The target is a STAS/SEC14 domain-containing protein from Adhaeribacter.

Target sequence: MLHKTISPHFENECCSIEHHPDAGCVMMTWKGLLPSQAFREIYMQALSLFRMHGYSKLLTDARRMKTIGSADAEWVISYWMPSAIAAGFRFNAIVESDYIFNQDSLNNIIEKTDPLLVTFKYFKDPETALFWLKSC

Starting antibody Fv: VH: QVQLKQSGAELMKPGASVKISCKATGYTFDNYVIEWVKQRPGHGLEWIGEIHPDVGFTNYNEKFKGKATLTADTSSNTAYMQLSSLTSEDSAVYYCARLDFYSEGGPYYLRMKFWGQGTSVTVSS VL: DIQLTQSPASLSASVGETVTITCRASGNVLYFLAWYQQKQGKSPQLLVYNAKNLADGVPSRFSGSGSGTQYSLKINSLQPEDFGNYYCQHLGGAYNTFGGGTKLELK

Predicted complex (target, then binder):
Amino acid sequence: MLHKTISPHFENECCSIEHHPDAGCVMMTWKGLLPSQAFREIYMQALSLFRMHGYSKLLTDARRMKTIGSADAEWVISYWMPSAIAAGFRFNAIVESDYIFNQDSLNNIIEKTDPLLVTFKYFKDPETALFWLKSC
Amino acid sequence: QVQLKQSGAELMKPGASVKISCKATGYTFDNYVIEWVKQRPGHGLEWIGEIHPDVGFTNYNEKFKGKATLTADTSSNTAYMQLSSLTSEDSAVYYCARLDFYSEGGPYYLRMKFWGQGTSVTVSS
Amino acid sequence: DIQLTQSPASLSASVGETVTITCRASGNVLYFLAWYQQKQGKSPQLLVYNAKNLADGVPSRFSGSGSGTQYSLKINSLQPEDFGNYYCQHLGGAYNTFGGGTKLELK
């Protein structure tokens, strides 16, 4: 039986991942604090889904996401992002965090990513984010 | 000058384990990823996995999960690969290499410019 | 995962000739493709990264090209030191994949 979008593809203490075949996207729902091993595990799962299914789109629900540590942000910028772009990643809808310091962490990652290679857009809620991703 | 110096050749029996070292000099070890590559005689190059020494995160080729274990000691600037349950299929030269990044707002790249000299592992029966 | 197919598997050529080695990917690698030279008993040496960028110290007679799934390494005016093995590589994060190699021999 094929895995359905009703269950998460993968889940750990900091995030659940599902994929949405209709929209061609990977969906991350972040839960709070970000232990480094768990944080990087989620990103590598997303990369696997990009490669496995040819998806190009990521929905990042960051509403409950706490601050990304500086070593982990640098890892996203310098290692994960090039790898994801090579795997076909192009569009990231980010549902805004309620935590002010996490927005700075996310903005740093966005500022250091070539906007010709990945398009980032902020949203207030996941429904409008998903609607935008479907139009990409 | 960036250098990766690997431990010497190993002659091993089937079923044993071996640990290969890769000592880094000439750069800040914690800031770079170490890649591991296998080369059997008459076969090409095969990626095993990588280790991120700053937090110890590892990423493996699925084929090598359970066979290879990657670790790093930041106090000695040394990466290690342990191979377990050796068979004749594990007889190969093993390389470590440093993965370089470039992200100055331009085109990204990933490249492996600096390689160790290789460590020959021979598994006899 | 991405598979890389190099051709030809072996190639004989004379000093002064121009040769081209190809690398076909089973999926789009978006220019994250590298080329290596390996001499007998030595470590691989990086020649090209990002499909077309020469590594430091590599002679300009080497050039890389391609996009999407099709890539080539061209060697103009072969020199005696150019004989050896050549490998392409895709650096895709979760998957680092090498081609099967091309042996370049003196005719």

All structures and binding outcomes here are computed predictions, with no affinity measurements behind them.

The first mutant, H:H52->L in CDR-H2, is predicted to destabilize the complex severely. (H: and L: mark the heavy and light chains, each numbered sequentially; unprefixed residues are the target's.) The histidine hydrogen-bonds to W75 and rests against W75 and Y79. Leucine cannot make that bond, which may be why the mutant has no reliable binding mode. The starting design remains the parent.

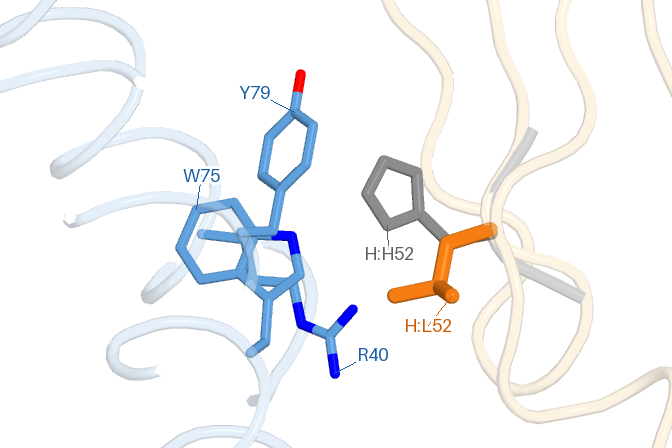
H:H52->L beside R40, W75 and Y79, with the old side chain gray, the new one orange and the target's residues blue. These views use one predicted model apiece and draw its polar contacts as dashes; the discussion ignores those that don't recur across predictions.

Together, H:V55->I, H:F57->L and L:L30->M are predicted to improve binding. In CDR-H2, H:I55 stays against R40 but loses a backbone hydrogen bond to Q37, while H:L57 only grazes R40 and M44, where phenylalanine packed. CDR-L1's contact with I85 also fades. However, CDR-L3 gains backbone hydrogen bonds from L:G93 to S83 and L:A94 to Y79, which may outweigh those losses. No swap can be credited alone, and all three enter the parent.

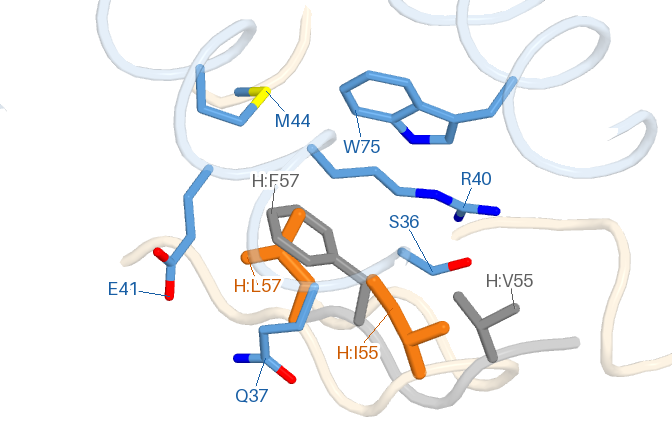
H:V55->I and H:F57->L near Q37, R40 and M44.

For L:F32->Y, L:H90->F and L:G92->M, the predicted effect is negative. The methionine reaches P82, I85 and A86, but neither new ring touches the target steadily, whereas L:F32 lay against I85 and A86. The antibody shifts, gaining contacts through H:Y108 and L:M30 while H:V33, H:L99 and H:F101 all leave Y79. That looks like a poor trade, and the parent stays.

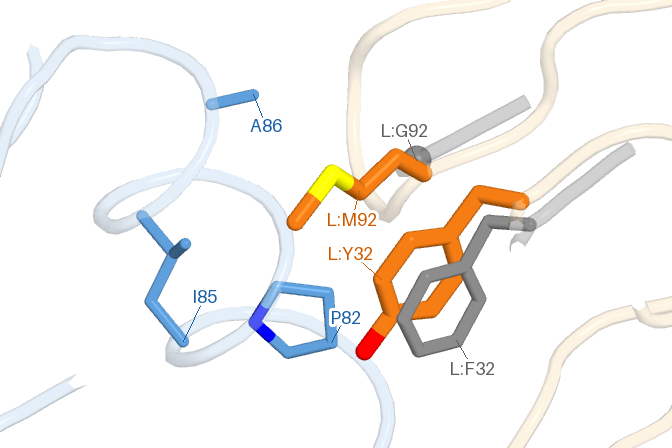
L:G92->M and L:F32->Y with P82, I85 and A86.

A mutant carrying H:I55->N, H:Y102->Q and L:A94->W is predicted to bind far more weakly and is dropped. In the parent, these positions touch R40, touch I77 and make a backbone hydrogen bond to Y79, respectively. Tryptophan may be too bulky, or the polar replacements may cost packing, but without a dependable structure the causes cannot be separated.

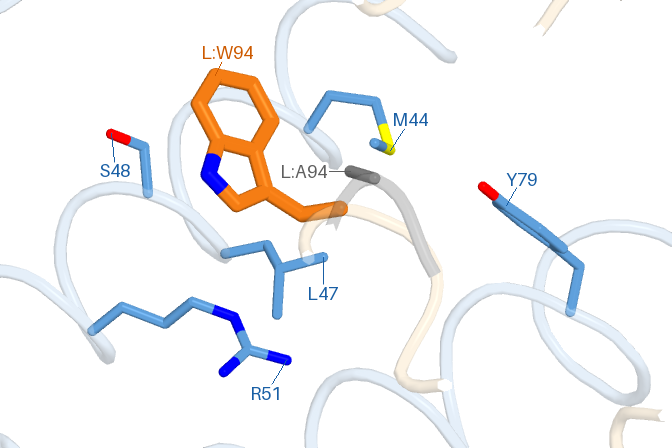
L:A94->W among M44, L47, R51 and Y79.

Combining H:Y108->I, L:G92->S and L:A94->Y is predicted to diminish binding sharply. H:Y108 in CDR-H3 covers a largely nonpolar patch of M81, P82, I85, T113 and L117, whereas isoleucine makes no lasting contact. The bond from L:G93 to S83 also disappears. L:S92 meets A86 and L:Y94 meets L47 and R51, apparently without compensating, and none of the swaps is kept.

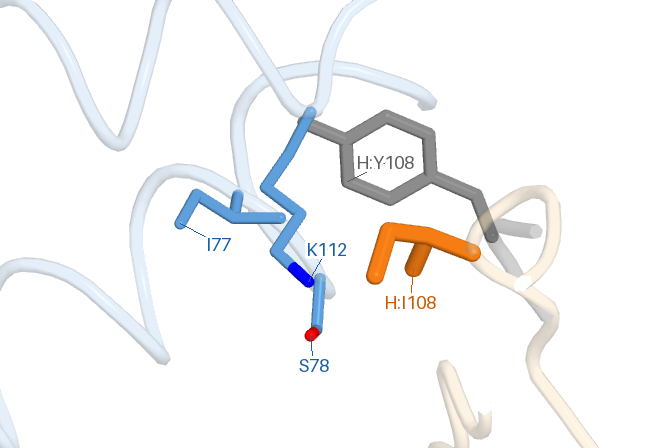
H:Y108->I with I77, S78 and K112.

On its own, H:Y108->F is predicted to leave binding about the same. Phenylalanine still covers M81, P82, I85 and T113, suggesting that the ring matters more than the hydroxyl. Contact with L117 goes, as do the links from H:H52 to W75 and L:G93 to S83, and the contacts don't explain why this costs so little. The parent keeps tyrosine.

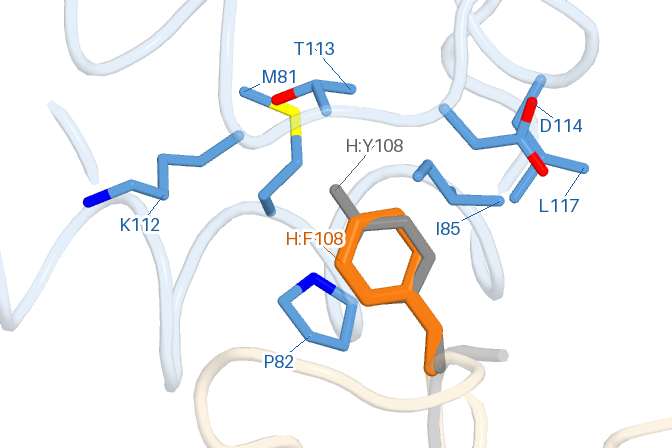
H:Y108->F beside M81, P82, I85, T113 and L117.

The swaps H:H52->Y, H:L110->I and H:R111->A are predicted to impair binding greatly, and the parent is unchanged. H:H52 normally sits against W75 and Y79 and H:L110 against P82, while H:R111 has no consistent target partner. No trustworthy complex emerges. Tyrosine might crowd the histidine's site, although either CDR-H3 swap could also reshape that loop.

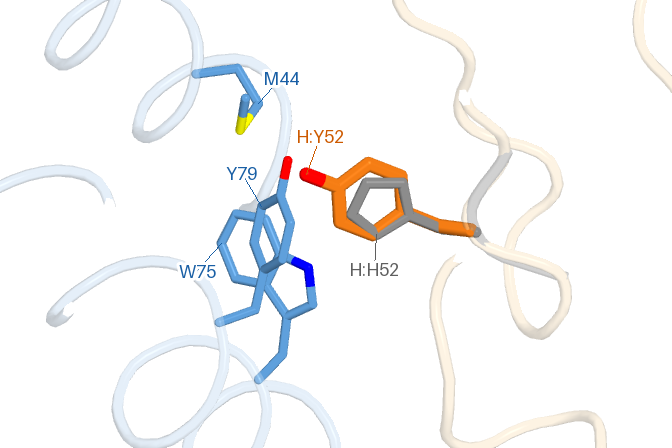
H:H52->Y near M44, W75 and Y79.

With H:Y108->D, L:G92->E and L:A94->V, the predicted effect is strongly negative. One carboxylate replaces the ring over M81, P82 and I85, another is added near S83 and A86, and valine enlarges a residue whose backbone bonds to Y79. Burying charge is a plausible cost, though the mutant's placement is too uncertain to tell. It is discarded.

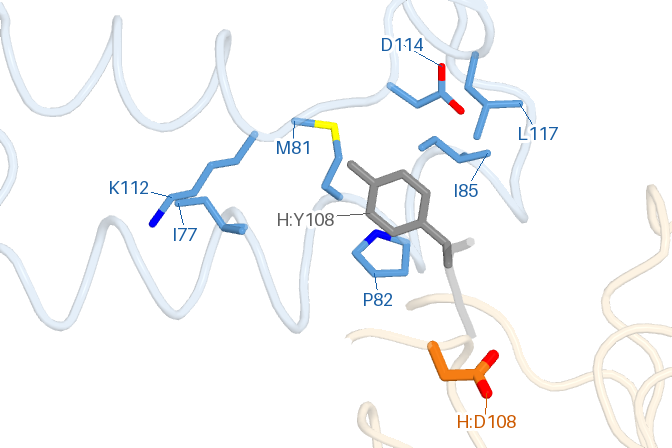
H:Y108->D with M81, P82, I85, D114 and L117.

H:F101->M in CDR-H3 is predicted to boost binding and joins the parent. Both side chains lie against S78 and Y79, so the contacts offer no clear explanation. Perhaps flexible methionine follows this surface more closely than a rigid ring, while remaining hydrophobic.

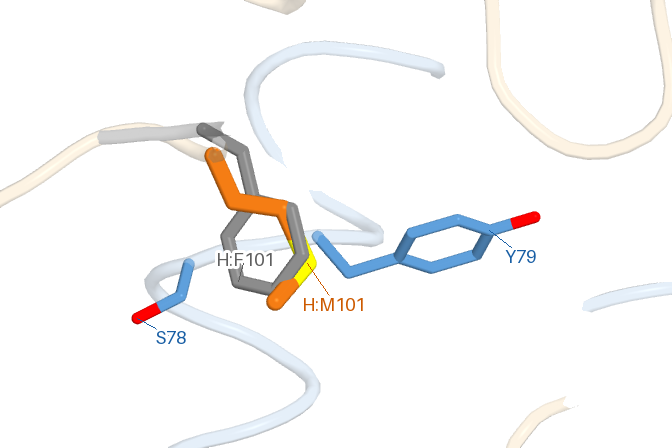
H:F101->M next to S78 and Y79.

Making H:L57->K, H:L99->F and L:G93->Q together is predicted to destabilize the complex greatly, so none carries forward. The binding mode becomes uncertain, and each swap is suspect. Lysine brings positive charge near R40, phenylalanine adds bulk against Y79, and glutamine puts a side chain where glycine's backbone comes close enough to hydrogen-bond to S83.

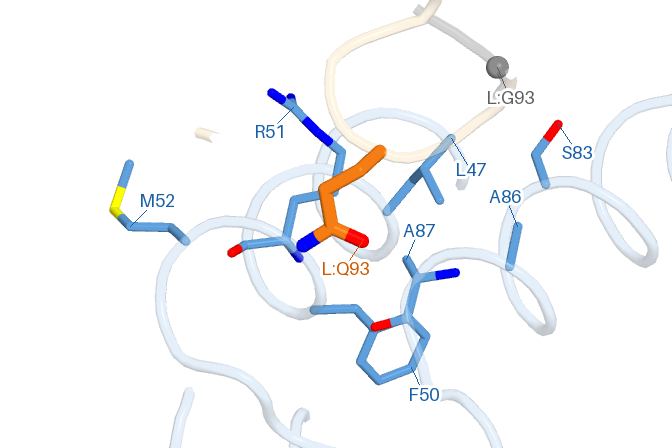
L:G93->Q among L47, R51, S83 and A86.

The H:L99->H mutant is predicted to bind much more tightly and becomes the parent. This CDR-H3 position touches Y79 before and after the swap, and H:E50 now gains packing against the same tyrosine. A flat, polar imidazole may suit the space around Y79 and the glutamate better than leucine does, although no new hydrogen bond to the target appears.

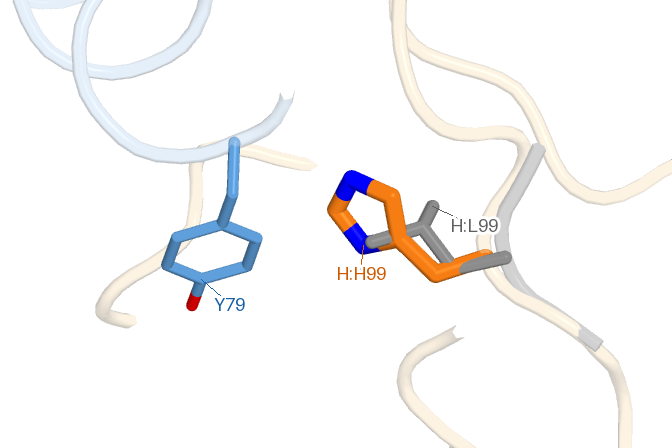
H:L99->H beside Y79.

In CDR-L1, L:F32->I is predicted to impair binding severely. The parent's phenylalanine rests on A86, and with isoleucine the antibody cannot be placed reliably. A shorter, branched side chain may fail to reach the small alanine or to support the neighboring loops. Phenylalanine stays.

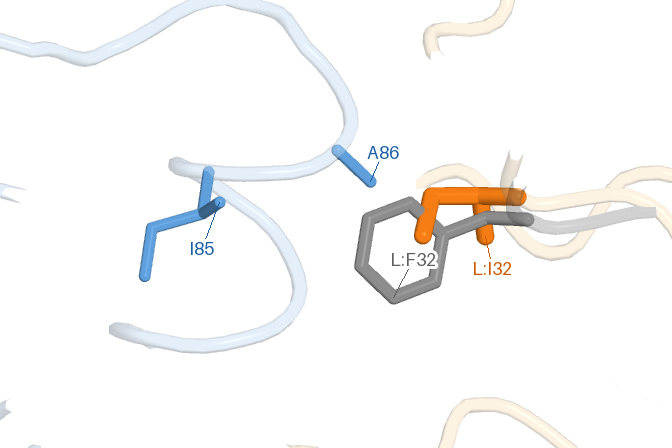
L:F32->I with I85 and A86.

H:E50->D in CDR-H2 has a large negative predicted effect. Glutamate both hydrogen-bonds to Y79 and lies against it. Aspartate keeps the charge but is one methylene shorter, and it gives no convincing complex. Reach therefore seems to matter here, and the parent retains glutamate.

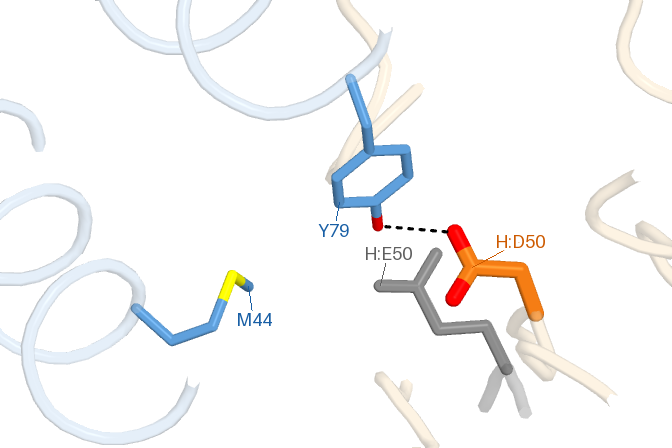
H:E50->D near M44 and Y79.

H:Y102->L in CDR-H3 is predicted to diminish binding drastically and is not kept. The tyrosine lies against S78 and P82, and its backbone hydrogen-bonds to the backbone of S78. Leucine could make that bond in principle, yet the mutant finds no well-defined position, so the ring may help hold the loop in place.

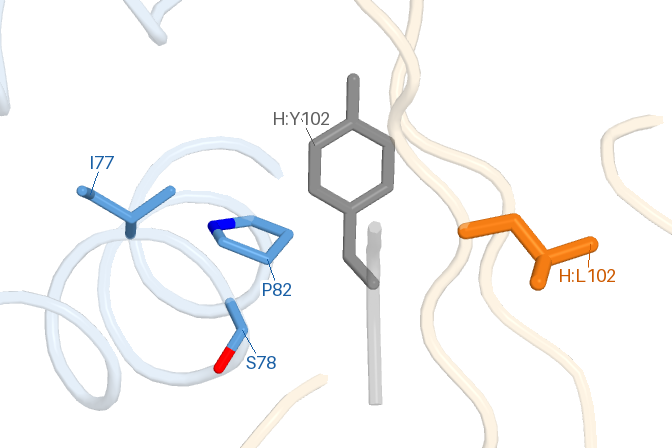
H:Y102->L beside I77, S78 and P82.

The best design overall carries H:V55->I, H:F57->L, H:L99->H, H:F101->M and L:L30->M. It is predicted to bind far more tightly than the starting antibody, and its interface is modelled with confidence.

Final design: VH: QVQLKQSGAELMKPGASVKISCKATGYTFDNYVIEWVKQRPGHGLEWIGEIHPDIGLTNYNEKFKGKATLTADTSSNTAYMQLSSLTSEDSAVYYCARHDMYSEGGPYYLRMKFWGQGTSVTVSS VL: DIQLTQSPASLSASVGETVTITCRASGNVMYFLAWYQQKQGKSPQLLVYNAKNLADGVPSRFSGSGSGTQYSLKINSLQPEDFGNYYCQHLGGAYNTFGGGTKLELK

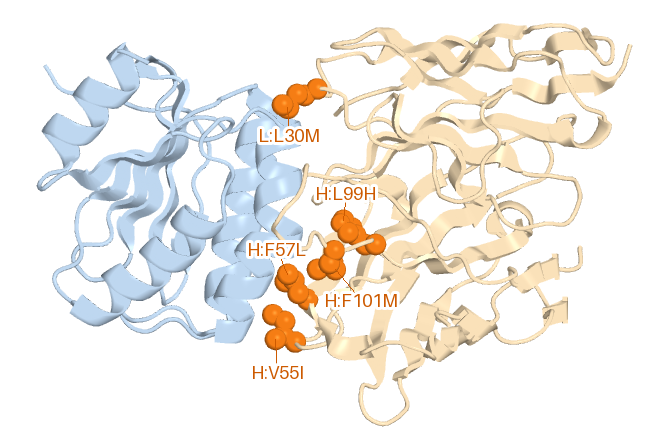
The whole final complex, with the target pale blue, the antibody pale orange and the side chains that differ from the start as orange spheres.

Against this target, the predictions favor a close fit around Y79. That means a long acidic side chain at H:E50, histidines at H:H52 and H:H99, and a flexible hydrophobe at H:M101. Along the neighboring helical surface they favor aromatic rings: H:Y102 on S78 and P82, L:F32 on A86, and tyrosine or phenylalanine at H:Y108 over M81, P82 and I85. The final model also holds R40 through a salt bridge from H:D54 and packing from H:I55, while the backbone of L:G93 bonds to Y79 and S83.

The predictions argue against shortening H:E50 or trading the rings of H:H52, H:Y102 and L:F32 for branched aliphatic side chains. Mutants that enlarge L:G92, L:G93 or L:A94, or remove the ring at H:Y108, also fare poorly. Those swaps only occur in combinations, so keeping that stretch of CDR-L3 small and H:Y108 aromatic is more tentative advice.